Interviewer: The target is a tetracycline repressor-like protein from Rhodococcus.

Target sequence: MRKLAVELDVNPMSLYHHVDNKTALLQRVCALVALQLDVPEDEAPWGEQLRALGYACRASARRHPSLWLYALSHPEVTGGDHLLWRALDRILSRAGVDEAELVYARKTLFALLSGFILGETTGSLNEQGGAADPERTFEAFLNFAVAGLSAF

Starting binder: DDDDDDDDDDEDEREVLRQARRLIRIIRDGDSDDEKIDAVIDLFDIILKHGIDDEYIFILLVAFA

Computed backbone of the complex, before any changes:
Amino acid sequence: MRKLAVELDVNPMSLYHHVDNKTALLQRVCALVALQLDVPEDEAPWGEQLRALGYACRASARRHPSLWLYALSHPEVTGGDHLLWRALDRILSRAGVDEAELVYARKTLFALLSGFILGETTGSLNEQGGAADPERTFEAFLNFAVAGLSAF
Amino acid sequence: DDDDDDDDDDEDEREVLRQARRLIRIIRDGDSDDEKIDAVIDLFDIILKHGIDDEYIFILLVAFA
């Protein structure tokens, strides 16, 4: 702790009172990640918006795997009002999901996307022999997600 | 005794500090908001890669000061 504060030219005592705010700091960083995700607004059909969100999340997780693993395992830093849930609600509403069902559909879609990202990032989707094409696997996931929402 | 892991730990910490200083400069002085946001996220990912503890959280606090 002191070694890092000296190397960064800061008073270590001024930093100690910020330790209790680490959850808020991590929440802010996760909010910055959500802002970085490029999700089309209002112009594309909802299926294309869902695919775009999926690709943006996957690209972010490939660039920042430790952040995604941490955020998915620590809901206190991803809870509350963040942009991914607003984007999911917008897409689901445009897909025709009734207002009363949005909270359930959003949670299900988030679990599906999170599960794929976690499985891919940890290597849990890998099979013995390594034969499956990861790009084809992701496309199949997106097709399932779009088809599932179309059935509403 | 003469353990290469101890020397590697010191070198790893110095590398984290070098990366952190570079990223902090971009966060403070970068040309665009996108560049600054990327640097914040990169810094956080590096801290998490090396484990969350109070020393690495201070690097993030400095970046926001």
């Amino acid at each position: 702790m002191r070694k890092l504060a000296v190397e960064l030219d800061v008073n270590p005592m001024s930093l100690y009172h910020h330790v209790d705010n680490k959850t808020a700091l991590l929440q802010r960083v996760c909010a910055l990640v959500a802002l970085q995700l490029d999700v089309p607004e209002d112009e594309a059909p909802w299926g294309e918006q869902l695919r775009a969100l999926g690709y943006a999340c996957r690209a972010s997780a490939r660039r920042h795997p430790s952040l995604w693993l941490y955020a998915l395992s620590h809901p206190e830093v991803t809870g509350g009002d963040h942009l991914l849930w607003r984007a999911l609600d917008r897409i689901l509403s445009r897909a025709g999901v009734d207002e009363a069902e949005l909270v359930y559909a959003r949670k299900t879609l988030f679990a599906l996307l999170s599960g794929f990202i976690l499985g891919e990032t940890t290597g849990s989707l890998n099979e013995q022999g390594g034969a499956a094409d990861p790009e084809r696997t992701f496309e199949a996931f997106l097709n399932f997600a779009v088809a599932g929402l179309s059935a509403f | 005794d003469d353990d290469d892991d101890d020397d590697d730990d010191d070198e790893d910490e110095r590398e984290v500090l070098r990366q952190a200083r570079r990223l902090i400069r971009i966060i403070r002085d970068g040309d665009s908001d996108d560049e600054k946001i990327d640097a914040v996220i990169d810094l956080f990912d590096i801290i998490l890669k090396h484990g969350i503890d109070d020393e690495y959280i201070f690097i993030l606090l400095v970046a926001f000061a």

Designer: All structures and outcomes here are computed predictions, with no experimental check.

Interviewer: What does D45→N do in the binder's second helix?

Designer: The mutant is predicted to bind more weakly. It loses a negative charge, but neither it nor the starting binder docks reliably, so no contact explains the drop.

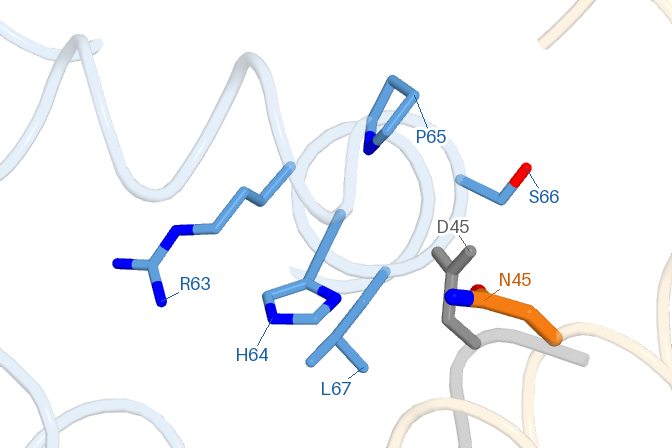
D45→N near target R63 to L67, with the old side chain gray, the new one orange and target residues blue. Throughout, dashed lines are the polar contacts of just the one model drawn; the description keeps to bonds found in a majority of the models.

Interviewer: And D54→N, in the third helix?

Designer: The modelled interaction is essentially unchanged. N54 finds no lasting partner on the target, and the starting binder remains the current lead.

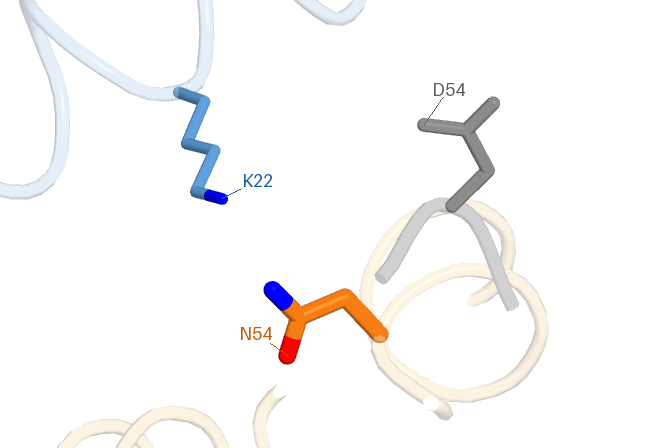
D54→N near target K22, with the old binder overlaid on the new pose.

Interviewer: What about R21→M + L48→E?

Designer: Predicted binding weakens. The first helix loses a charge and the second gains one, but with no settled pose, I can't say which matters.

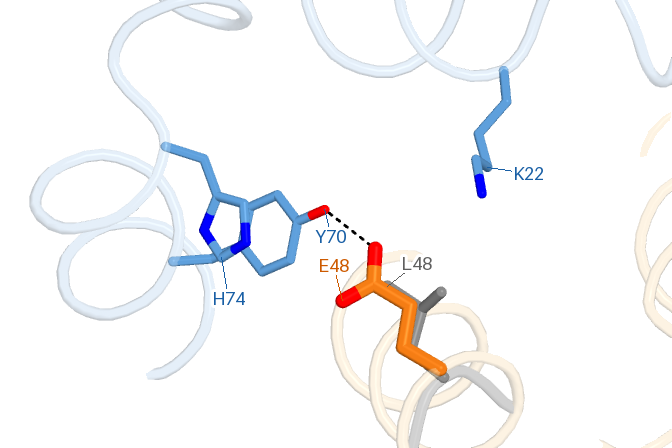
L48→E near target K22, Y70 and H74, with the old binder overlaid on the new pose.

Interviewer: How does D45→Y fare?

Designer: It is predicted to bind more weakly, and its placement stays uncertain. Both an amide and an aromatic ring fall short here, which hints that the acid is useful.

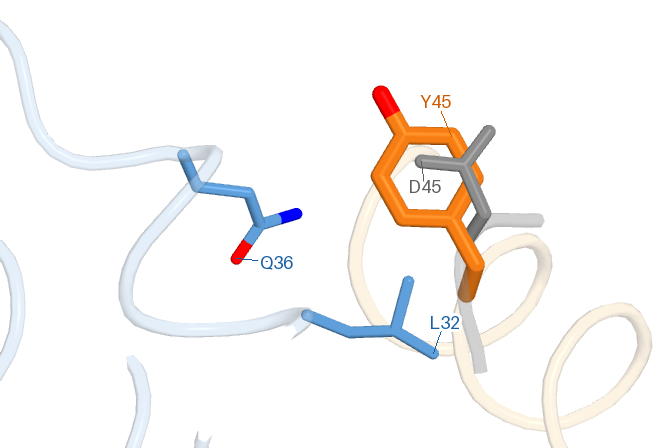
D45→Y near target L32 and Q36, with the old binder overlaid on the new pose.

Interviewer: What happens with D38→T, in the second helix?

Designer: The modelled interaction gets stronger, and this mutant becomes the current lead. The binder now has a defined pose, with T38 hydrogen-bonding to target Q36. A small, neutral hydroxyl side chain may suit that amide better than a charged one does.

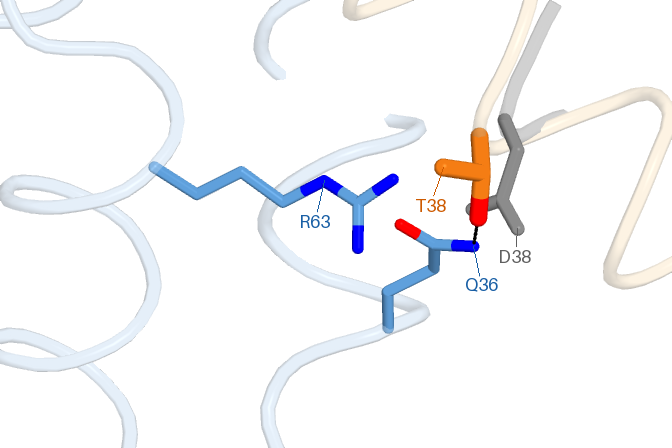
D38→T with target Q36 and R63.

Interviewer: From there, what about I41→F + F58→M?

Designer: Predicted binding is much weaker. In the current lead, I41 nestles among target L32, V33, Q36 and H64, while F58 lies against target L15. The mutant no longer docks reliably. A ring may crowd the first site, or methionine may fill the second poorly; the pair doesn't separate these possibilities.

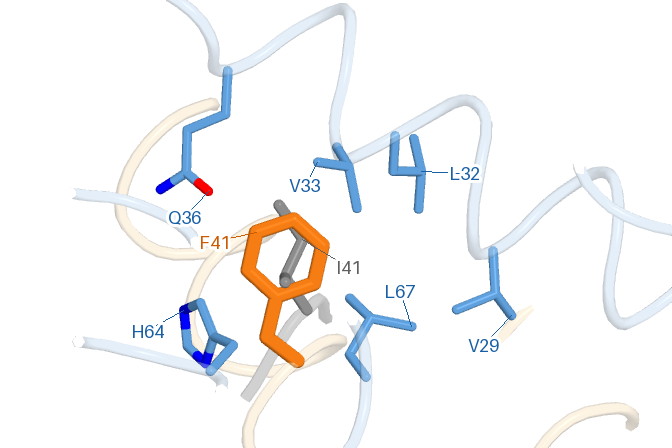
I41→F among target V29, L32, V33, Q36, H64 and L67.

Interviewer: And D45→N + L48→A?

Designer: The modelled interaction gets far weaker, and the pose becomes uncertain. Binder D45 normally sits against target H64 and S66 and hydrogen-bonds to the backbone of S66 and L67, while binder L48 covers target S66, L67 and Y70. Asparagine is a poorer acceptor for backbone NH groups, and alanine offers less hydrophobic surface, so either could contribute.

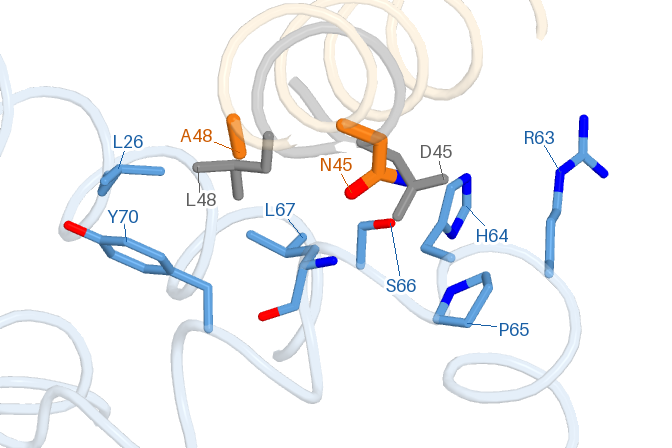
D45→N + L48→A overlaid on the earlier pose, near target H64, S66, L67 and Y70.

Interviewer: What comes of D42→W + D45→I?

Designer: This mutant is predicted to bind much more weakly. Binder D42 forms a salt bridge with target R63 and a hydrogen bond with H64. Tryptophan can't replace that charge, isoleucine can't accept D45's hydrogen bonds, and no dependable pose survives. I infer that this polar patch needs polar partners.

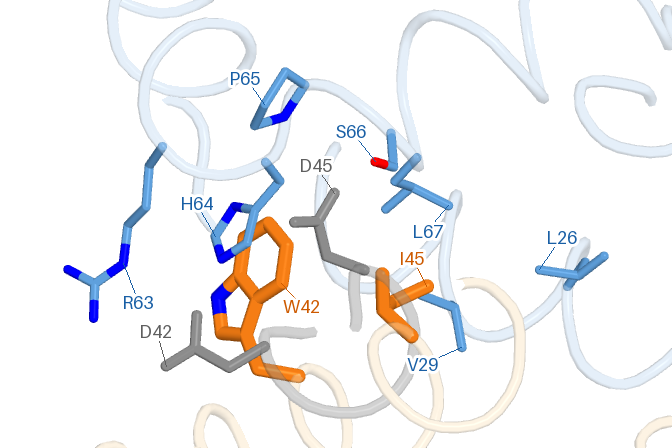
D42→W + D45→I overlaid on the earlier pose, near target R63, H64, S66 and L67.

Interviewer: How about F44→A, also in the second helix?

Designer: It is predicted to bind far more tightly and becomes the current lead. F44 touches target L25, L26 and V29, whereas alanine reaches only V29. But the third helix gains contacts: binder D54 meets target V19, and binder F64 meets target R28 and V29. The ring probably props the surfaces apart, so removing it lets other residues settle in.

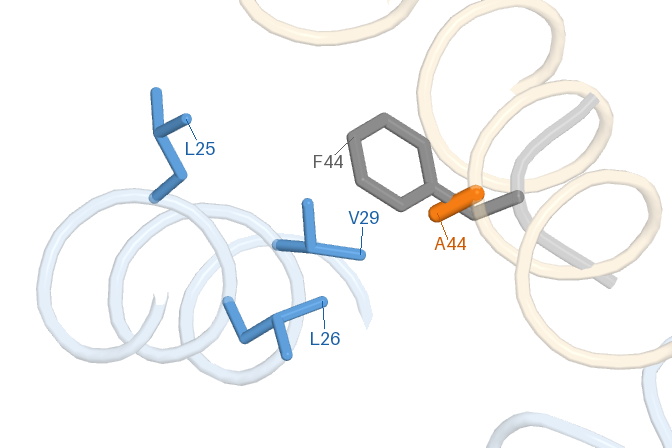
F44→A with target L25, L26 and V29.

Interviewer: What does L48→F + I52→F do?

Designer: Modelled binding weakens sharply. L48 rests on target S66, L67 and Y70, and I52, in the following binder loop, also touches Y70. With two rings there, the binder has no reliable placement. They stay hydrophobic, so size or shape is the likelier problem, though I can't single out either one.

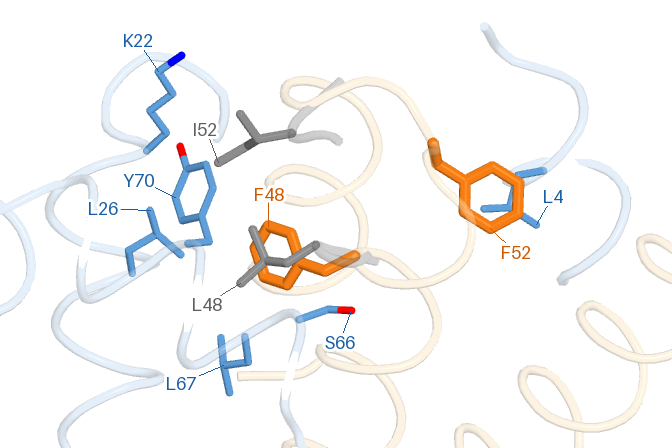
L48→F + I52→F near target L26, S66, L67 and Y70.

Interviewer: And Y56→D, in the third helix?

Designer: The predicted interaction gets weaker. Y56 only grazes target L4, and aspartate holds no consistent contact. The binder also shifts: its L17 leaves target L4 and E7, and its R21 loses a salt bridge to E7. Tyrosine may help position the first helix.

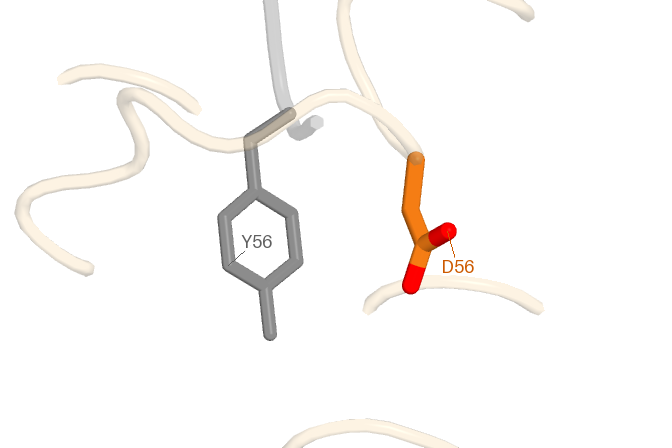
Y56→D with the old binder overlaid on the new pose, and no target residue close enough to draw.

Interviewer: What about L48→E alone?

Designer: Binding is predicted to be much weaker. Leucine's contacts with target S66, L67 and Y70 give way to an uncertain pose. This isolates position 48, and suggests that a charge is costly against that largely hydrophobic surface.

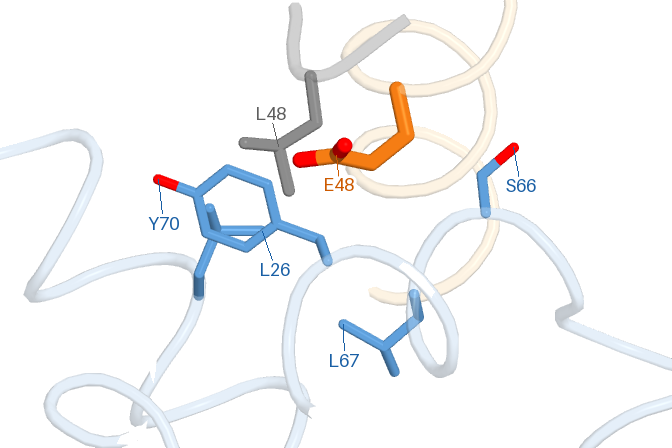
L48→E near target L26, S66, L67 and Y70.

Interviewer: How does D1→K + L61→R turn out?

Designer: The mutant is predicted to bind more tightly, so both changes enter the current lead. In the third helix, L61 touches target H18 and L25. Arginine keeps L25, adds L15, and hydrogen-bonds to the backbone of target L15 and D20. Its long stem can pack while its tip donates to carbonyls.

Elsewhere, binder R21 and I24 gain target L8, and I57 gains L26, while binder L17, I52 and D54 lose target L4, Y70 and V19, respectively. Position 1 has no stable contact either way, so R61 is the likelier cause, but it isn't tested alone.

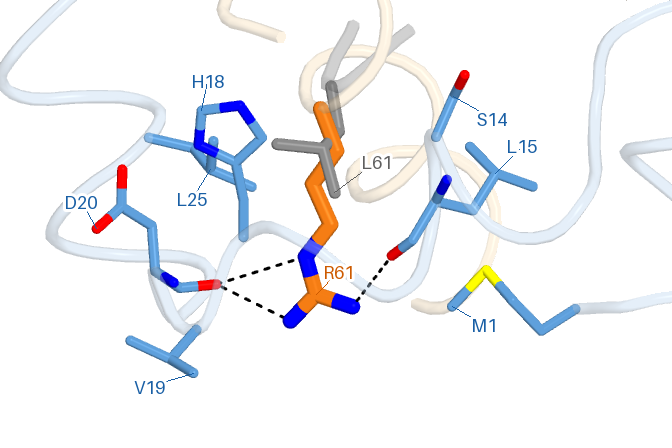
L61→R among target L15, H18, V19, D20 and L25.

Interviewer: What about I57→F + V62→Q, both in the third helix?

Designer: The modelled interaction gets weaker. F57 keeps isoleucine's contacts with target K22 and L26 and adds L25, while Q62, like valine, touches target V10. However, binder L17 loses target E7, R21 loses its hydrogen bond to E7's backbone, and F58 leaves target M1. Those losses may outweigh the local gain.

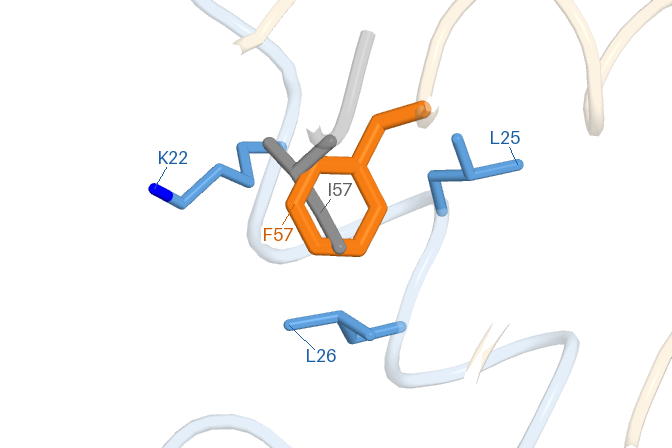
I57→F with target K22, L25 and L26.

Interviewer: And V62→Q by itself?

Designer: Predicted binding is weaker. Glutamine only brushes target V10, where valine sits snugly, and binder F58 loses target M1, N21 and L25. A compact nonpolar side chain seems a better match for V10 than a long polar one.

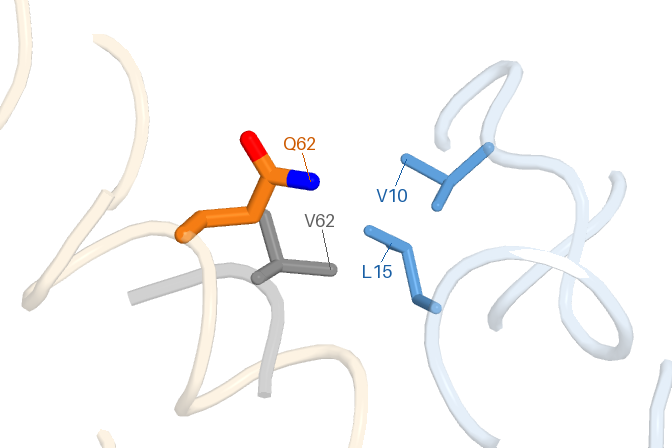
V62→Q near target V10 and L15.

Interviewer: And I57→F by itself?

Designer: That is also predicted to bind more weakly. The ring still meets target K22 and L26, and binder F58 gains target L15. But binder L17 and R21 lose target L8, and R21's hydrogen bond to the E7 backbone goes. The added bulk may nudge the first helix away.

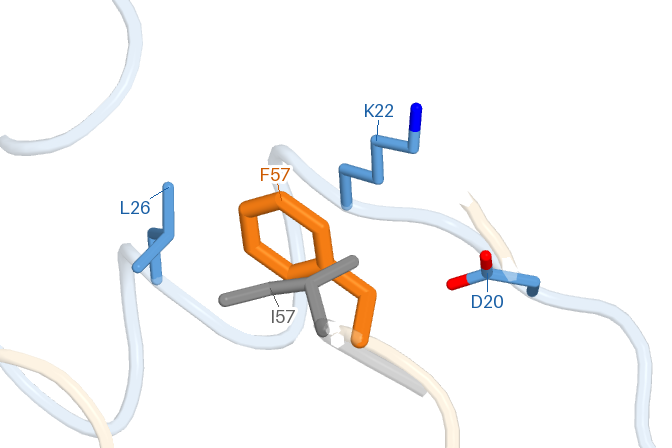
I57→F near target D20, K22 and L26.

Interviewer: What does I37→L do in the second helix?

Designer: The modelled interaction gets much weaker. Isoleucine touches target L32 and Q36; leucine keeps only L32. Binder I57 gains target H18, but R21 and I24 lose target L8, and D54 loses its salt bridge to target K22. These side chains are isomers, so the branching position apparently matters.

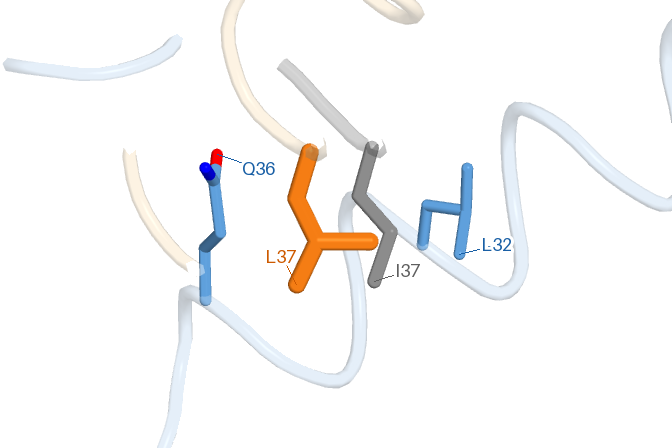
I37→L with target L32 and Q36.

Interviewer: And D34→L, near the start of that helix?

Designer: It is predicted to bind far more weakly. Either side chain just skims target Q36. Binder L17 gains target L4, while R21 loses target L8 and F58 loses target M1 and N21. The local contacts don't explain so large a drop, though aspartate may help stabilize the helix's beginning.

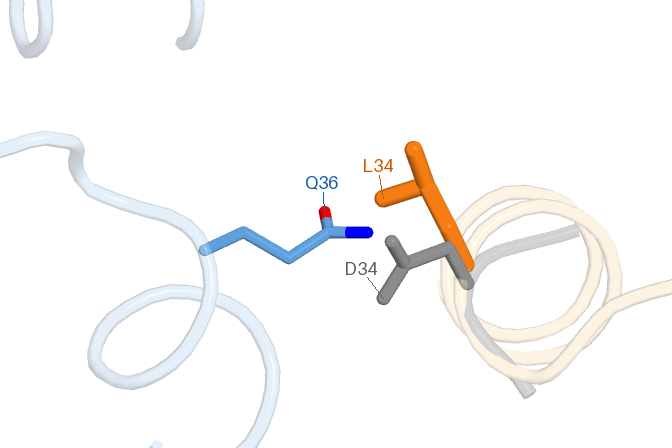
D34→L beside target Q36.

Interviewer: Which design is best overall?

Designer: The one carrying D1→K + D38→T + F44→A + L61→R. It is predicted to bind far more tightly than the starting binder, with a confidently modelled interface.

Final sequence: KDDDDDDDDDEDEREVLRQARRLIRIIRDGDSDDEKITAVIDLADIILKHGIDDEYIFILRVAFA

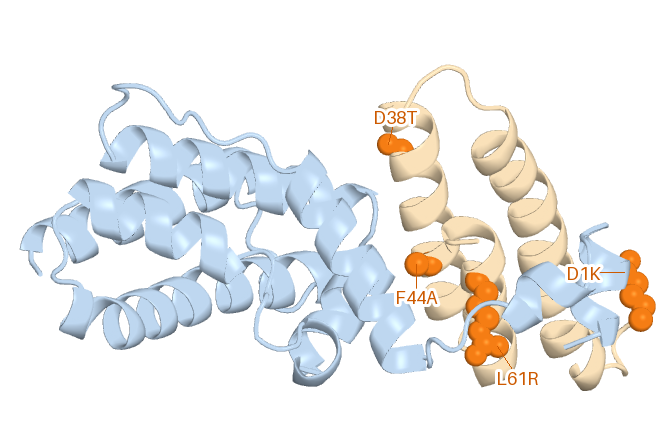
The final complex, with the target pale blue, the binder pale orange and side chains that differ from the start as orange spheres.

Interviewer: What does this target want from a binder?

Designer: The predictions favor closely fitted hydrophobic side chains with well-placed polar ones. In the second helix, that means I37 and I41 against target L32, a small A44 over target V29, and L48 against target L67 and Y70. Beside them, T38 hydrogen-bonds to target Q36, and the acids D42 and D45 engage target R63, H64 and the S66–L67 backbone.

In the third helix, they favor I57 against target K22 and L26, V62 against target V10, and probably R61 reaching the target backbone. Binder F58, L60 and F64 add packing around target L25 and V29, and D54 pairs with target K22. In the first helix, L17, R21 and I24 cover target E7, L8 and V10.

They disfavor rings at binder positions 44 and 57, an acid at 48 or 56, glutamine at 62, leucine at 34 or 37, and replacing D45. Weaker predicted binding often comes with lost contacts far from the change, so each side chain needs to fit without unseating the other helices.